# Mutating an antibody Fv against a Streptomyces NTF2 family protein

The target was a nuclear transport factor 2 family protein from an unclassified Streptomyces.

Target sequence: MEPEQEHCGRRAHGDCWTGPRVVDYVDAFTRADPVALVNLLRADVEMEMAPIPAWFTGRRAVVGFLASRVLRRGLWRMVPTRANGQPALVVYKRTGDGRYEAYGVQVLTLIGTRITRITAFNDPSLVPMFGLALALAT

Starting Fv: VH: EVQLVQSGAEVKKPGESLKISCKGSGYTFTKYWIGWVRQMPGKGLEWMGIINPGDSDTRYSPSFQGQVTISADKSISTAYLQWSSLKASDTAMYYCARAELFSFVLDFWGQGTLVTVSS VL: DIQMTQSPSSLSASVGDRVTITCRASQSIYDYLNWYQQKPGKAPKLLIYAADKLQSGVPSRFSGSGSGTDFTLTISSLQPEDFATYYCQQDLIFRYTFGQGTKVEVK

A model of the two together, with the target as the first chain:
């Protein structure tokens, strides 16, 4: 995974990597709204967590995993970016003292208007490679 | 091979406490949620809540939040439904059912426990 | 909450009949729809999950169809053991709602 420092090169025809689906994904994820995620994912979506070969196949399993193990109100912050020409999200996790610390990066694969793959790199050391701090200011 | 065996019928008075059980066997207990479903006499099915026995993550239907306690003891593959103070309106059949950890489909059900609450 | 409405509430049928039961959700539930069979004094039994997938051990005369808001359970040729009450149920993320049931009775 190669980070891109390039921001959305806004074009009138929707070439922006931060399209409405990515914005909706960030909103659903950070608000802990799994039903909104069902709307954004293709029925055959896959989710993997590199480098550990753990993955989920199908929208039901992916959203079920996120809803049961990952999504908590106020736990996550995400900053949209790009990696390898794909939409990506730098992910921060809330700590016990209320600060948001780097957690990793997610890369989204879209076909049309639906997400078909979520690849999670749960390694905080990747975050500075995107030009972002290891902690967010509160 | 999969079995969910529930505790026997109960006859109780209003105000009494009660804890009924659901014991799973023939599968890996912590790989499935256990859900509880109420069926009042002559009525349909109502979901009450669900627990992941592996970490005790518990989710309640809004209608039952604060009315019952769902718990599990994974060391004996058993889930529980508990009332601190029964009401006559709690008279019903109570089923446990398992759901796959991430799909949530209720694929196997216990035989039911009839709870009768009357003066 | 998502309301699930079954139709009809009851029906009378003979062995060999094709039986169709419908279920309507008050909003889209995609394919998060299950069908159960319940005989008097017995626990519900899962027949169909994810709208159209047959549960293991369930006879192939049972089938499900639909997506979004409108769903159908079909029994292609009713057998004596199929006289029961049938429930649809949505399972869209931790909030299960059951239909009111459809009783299939001997004619």
């Amino acid at each position: 995974m190669e980070p891109e420092q390039e921001h959305c090169g806004r074009r009138a025809h929707g070439d922006c990597w931060t399209g409405p689906r990515v914005v909706d994904y960030v909103d659903a994820f950070t608000r802990a709204d799994p039903v909104a995620l069902v709307n954004l994912l293709r029925a055959d979506v896959e989710m993997e967590m590199a480098p550990i070969p753990a993955w989920f196949t199908g929208r039901r399993a992916v959203v079920g995993f996120l809803a049961s193990r990952v999504l908590r109100r106020g736990l996550w912050r995400m900053v949209p970016t790009r990696a390898n020409g794909q939409p990506a999200l730098v992910v921060y996790k809330r700590t016990g003292d209320g600060r948001y610390e780097a957690y990793g990066v997610q890369v989204l694969t879209l076909i049309g208007t639906r997400i078909t793959r979520i690849t999670a790199f749960n390694d905080p050391s990747l975050v500075p490679m995107f030009g972002l701090a290891l902690a967010l200011a509160t | 091979e999969v079995q969910l065996v529930q505790s026997g019928a109960e006859v109780k008075k209003p105000g009494e406490s009660l804890k009924i059980s659901c014991k799973g066997s023939g599968y890996t207990f912590t790989k499935y949620w256990i859900g509880w479903v109420r069926q009042m006499p002559g009525k349909g099915l109502e979901w009450m809540g669900i627990i992941n026995p592996g970490d005790s993550d518990t989710r309640y239907s809004p209608s039952f939040q604060g009315q019952v306690t769902i718990s599990a003891d994974k060391s004996i593959s058993t889930a529980y439904l508990q009332w601190s103070s029964l009401k006559a309106s709690d008279t019903a059949m109570y089923y446990c059912a398992r759901a796959e950890l991430f799909s949530f489909v209720l694929d196997f059900w216990g035989q039911g426990t009839l709870v009768t609450v009357s003066s | 909450d998502i309301q699930m409405t079954q139709s009809p509430s009851s029906l009378s049928a003979s062995v060999g009949d094709r039986v169709t039961i419908t279920c309507r959700a008050s909003q889209s539930i995609y394919d998060y729809l299950n069908w159960y069979q319940q005989k008097p004094g017995k626990a519900p039994k899962l027949l169909i999950y994810a709208a159209d997938k047959l549960q293991s051990g369930v006879p192939s005369r049972f089938s499900g169809s639909g997506s979004g808001t409108d769903f159908t359970l079909t029994i292609s040729s009713l057998q004596p053991e199929d006289f029961a009450t049938y429930y649809c149920q949505q399972d869209l993320i931790f909030r299960y709602t059951f239909g009111q049931g459809t009783k299939v009775e001997v004619k």

All structures and binding outcomes here were computed, and none was measured experimentally.

## The light-chain loops and CDR-H3

Next to the starting Fv, the first working design, the L:F94L variant was predicted to bind far worse. (H: and L: mark the binder's heavy and light chains, target residues have no prefix, and numbering is sequential along each chain.) L:Phe94 in CDR-L3 had rested against Ala67 and Ser68 on a target helix, and with leucine no reliable complex emerged. Leucine is also hydrophobic, so the ring's size or flat face probably mattered.

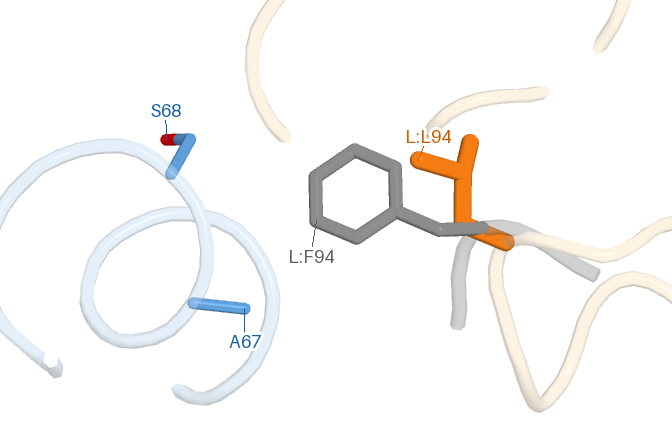
L:F94L laid onto the working design's pose, with the old side chain gray, the new one orange, and target Ala67 and Ser68 blue. Dashes in these pictures mark polar contacts in a single prediction; a bond that most other predictions lack is treated as absent in the text.

Variant H:L101I+L:Y30R showed a large loss in predicted affinity and had no dependable binding mode. H:Leu101 in CDR-H3 had only grazed Ser68 and Arg69, whereas L:Tyr30 in CDR-L1 had lain against Val38 and Asn39, hydrogen-bonding to the latter. An arginine near the target's Arg59 may have been repelled, but either mutation could have been responsible.

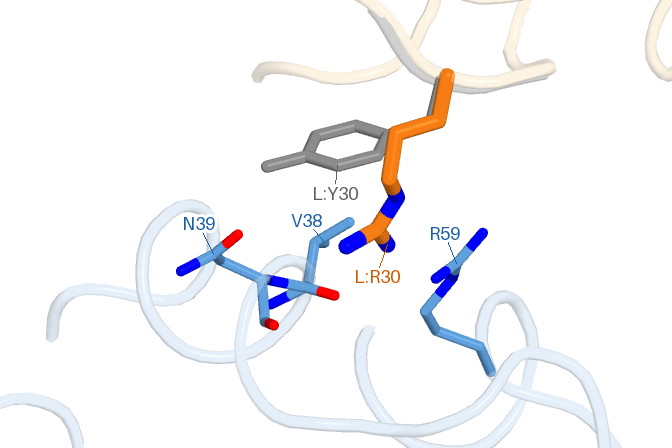
L:Y30R laid onto the working design's pose, with target Val38, Asn39 and Arg59.

In the L:D31T+L:I93V variant, the binder's modelled hold was much weaker, and its placement became uncertain. Threonine lacks the charge with which L:Asp31 had formed a salt bridge to the target's Arg59. Valine shortened L:Ile93, which had covered a hydrophobic patch of Pro34, Val35, Val38 and Val63. The two effects could not be separated.

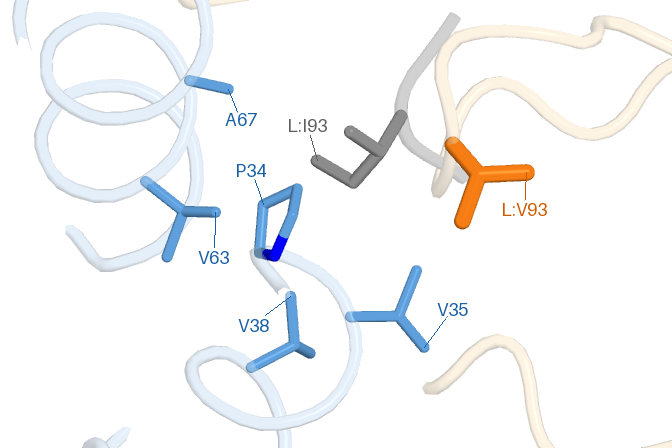
L:I93V laid onto the working design's pose, with target Pro34, Val35, Val38 and Val63.

Compared with the working design, H:V105D was predicted to bind far worse. H:Val105 in CDR-H3 had just brushed Arg60, and although aspartate might seem a natural partner for arginine, no convincing complex formed. Arg60 already paired with L:Asp91, so another acid nearby may have cost more in repulsion and lost hydration than it returned.

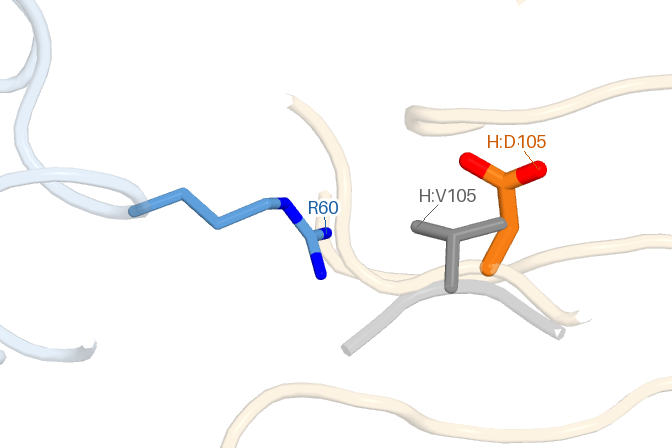
H:V105D laid onto the working design's pose, with target Arg60.

Variant L:D31E+L:Y32P brought a steep drop in computed affinity, leaving no trustworthy pose. Glutamate kept the charge facing the target's Arg59 but lengthened the side chain. Proline removed the L:Tyr32 ring from Val38 and Arg60 and may also have distorted CDR-L1.

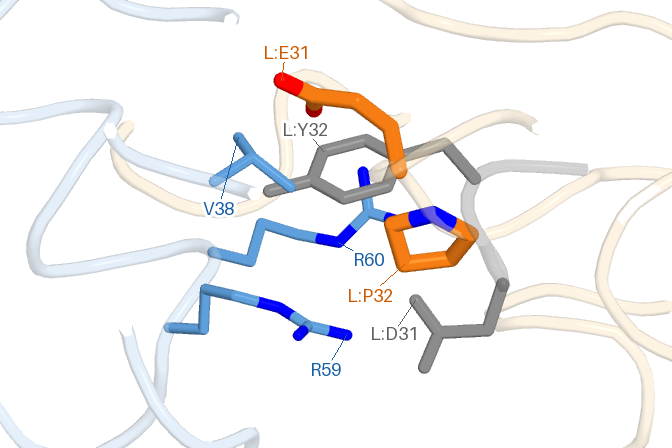
L:D31E+L:Y32P laid onto the working design's pose, with target Val38, Arg59 and Arg60.

With H:F104Y+L:Y32G, the predicted grip was much weaker. H:Phe104 had sat against Gly64, where the absence of a side chain lets a ring approach the helix closely. An added hydroxyl might have fitted poorly there, but glycine also stripped away the L:Tyr32 ring, and no reliable structure remained to distinguish the causes.

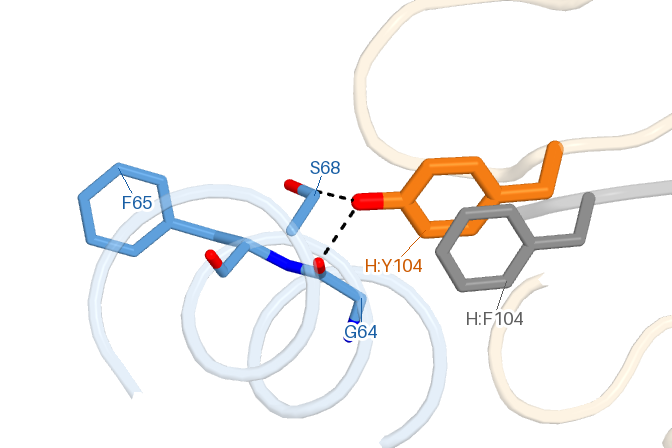
H:F104Y with target Gly64, Phe65 and Ser68.

## CDR-H2 and the target helix

Against the working design, H:R59N was expected to bind far worse. H:Arg59 in CDR-H2 had made only glancing contact with Ala67 and Ser68, yet the asparagine variant could not be placed with confidence. Those contacts did not explain so large a loss.

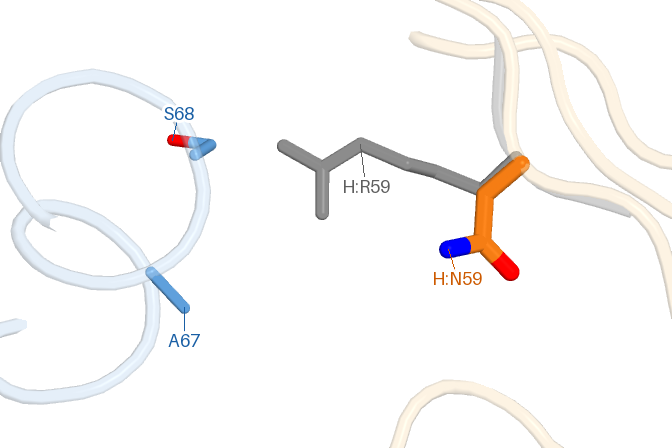
H:R59N laid onto the working design's pose, with target Ala67 and Ser68.

Variant H:R59E+H:S103G gave a large loss in predicted affinity, with no settled pose. H:Ser103 had leaned on Arg60 and shared a backbone hydrogen bond with it. Glycine can keep such a bond but may have loosened CDR-H3. Given the previous variant, losing H:Arg59 could also have been enough.

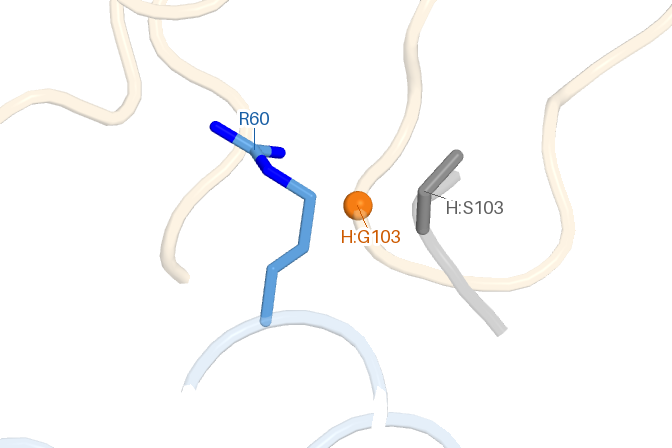
H:S103G laid onto the working design's pose, with target Arg60.

## Around Pro34, Val38 and Arg60

In the L:Y32P variant, the modelled hold was far weaker, and no clear binding mode survived. Proline was therefore damaging even without L:D31E. The tyrosine ring probably supplied a broad surface for Val38 and the aliphatic stem of Arg60, which proline could not replace.

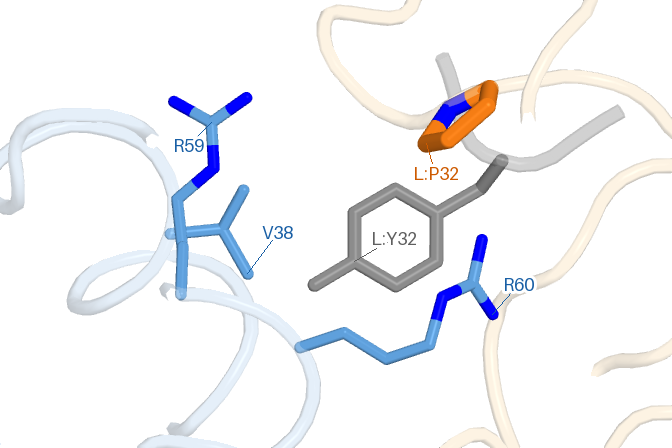
L:Y32P laid onto the working design's pose, with target Val38, Arg59 and Arg60.

Next to the working design, L:I93P was predicted to bind far better, and it was carried forward. Where isoleucine had touched Pro34, Val35, Val38 and Val63, proline kept only Pro34. The L:Asp31 salt bridge also disappeared, as did the packing of H:Ser103 against Arg60 and of L:Phe94 against Ser68.

Across the interface, however, H:Asp55 and H:Asp57 in CDR-H2 gained salt bridges to Arg72 in a target loop, although the like-charged H:Arg59 now lay close to it too. Proline restricts the backbone, so it may have reshaped CDR-L3 and let the Fv settle differently. Its local contacts alone did not account for the gain.

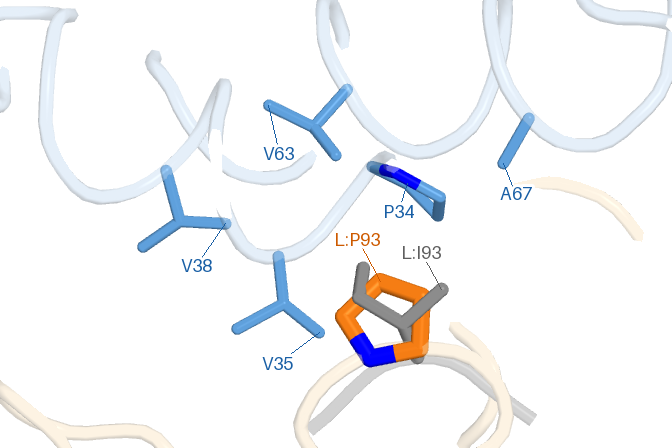
L:I93P with target Pro34, Val35, Val38, Val63 and Ala67.

Variant L:Y32G, made on the new working design, showed a large loss in computed affinity. Glycine left no side chain to meet Val38 and Arg60, and the pose became unreliable. Since flexible glycine and rigid proline both fared badly, the missing ring was the simplest shared explanation.

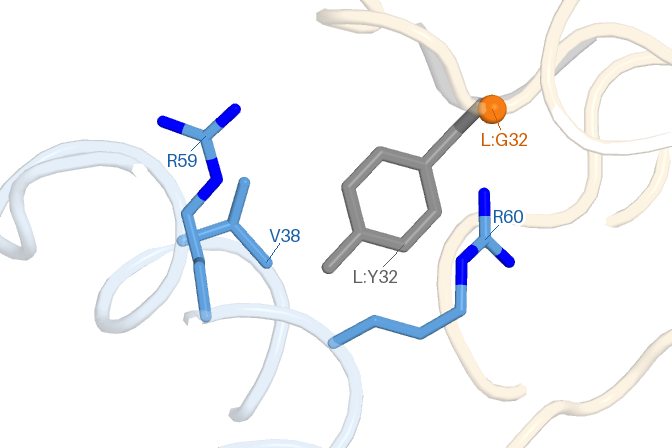
L:Y32G laid onto the working design's pose, with target Val38, Arg59 and Arg60.

With L:L92D, the binder's predicted hold was much weaker, and no credible complex emerged. L:Leu92 in CDR-L3 had nestled against Val35 and Val38. Valines offer a carboxylate neither a countercharge nor a side-chain hydrogen bond, so burying aspartate there was probably costly.

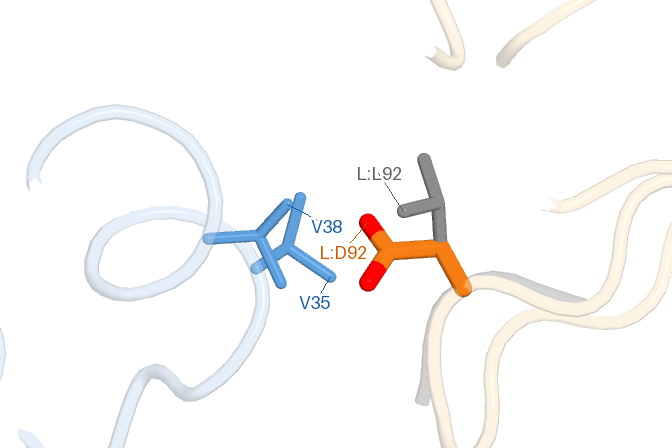
L:L92D laid onto the working design's pose, with target Val35 and Val38.

Relative to the working design, H:V105I+L:Y30H was predicted to bind better, and both mutations were kept. The larger H:Ile105 packed against Arg60, which valine had scarcely reached. L:His30 preserved the tyrosine's hydrogen bond to Asn39 and its contacts with the target's Val38 and Arg59, giving up only the packing against Asn39. Next door, L:Asp31 regained its salt bridge to that arginine. The added packing and restored ion pair plausibly helped, but neither mutation was tested alone.

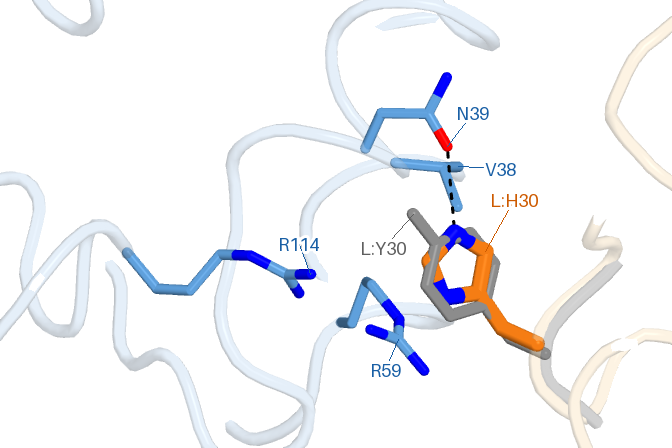
L:Y30H with target Val38, Asn39, Arg59 and Arg114.

Variant H:S103Q+L:L92W lost predicted affinity and was not kept. Glutamine maintained serine's packing and backbone hydrogen bond with Arg60, and tryptophan still met Val35 and Val38, but L:His30 lost contact with Val38. The bulky indole may have crowded it away, though a cost from glutamine could not be excluded.

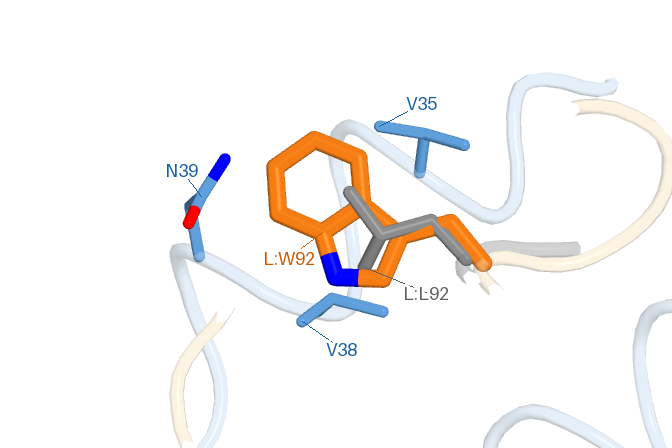
L:L92W with target Val35, Val38 and Asn39.

## The whole interface

The best design was H:V105I+L:Y30H+L:I93P. It had a confidently modelled interface and was predicted to bind far better than the starting Fv.

Final Fv: VH: EVQLVQSGAEVKKPGESLKISCKGSGYTFTKYWIGWVRQMPGKGLEWMGIINPGDSDTRYSPSFQGQVTISADKSISTAYLQWSSLKASDTAMYYCARAELFSFILDFWGQGTLVTVSS VL: DIQMTQSPSSLSASVGDRVTITCRASQSIHDYLNWYQQKPGKAPKLLIYAADKLQSGVPSRFSGSGSGTDFTLTISSLQPEDFATYYCQQDLPFRYTFGQGTKVEVK

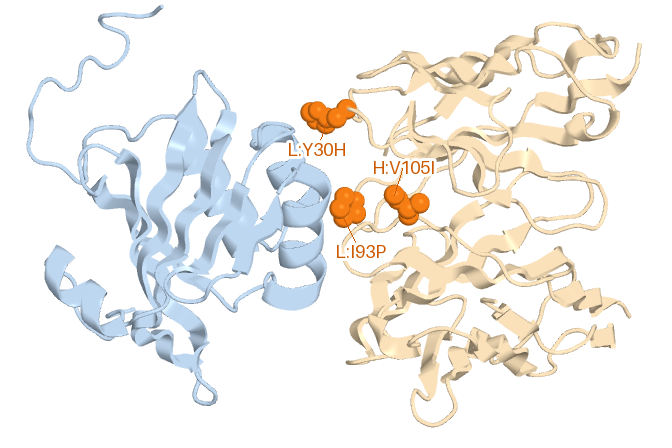
The final complex, with the target pale blue, the binder pale orange and the side chains of H:V105I+L:Y30H+L:I93P as orange spheres.

On the target helix bearing Pro34, Val35, Val38 and Asn39, the predictions favored largely nonpolar cover: a moderately sized hydrophobe at L:Leu92, the constrained L:Pro93, and aromatic rings at L:Tyr32 and L:Phe94. At L:30, a ring able to hydrogen-bond to Asn39 fitted, whether tyrosine or histidine.

Along the other helix, the favored design laid H:Phe102 and H:Phe104 over Gly64 and set the hydrophobic H:Ile105 against Arg60, beside the backbone hydrogen bond of H:Ser103. Acids met the target's arginines: L:Asp31 for Arg59, L:Asp91 for Arg60, and H:Asp55 and H:Asp57 for Arg72. Several of these positions were never mutated, so their importance rested on modelled contacts alone.

The predictions argued against aspartate at L:92 or H:105, removing the rings at L:32 or L:94, and replacing H:Arg59 despite its sparse contacts. Less certainly, since they appeared only in double mutants, they also disfavored arginine at L:30 and extra bulk at L:92.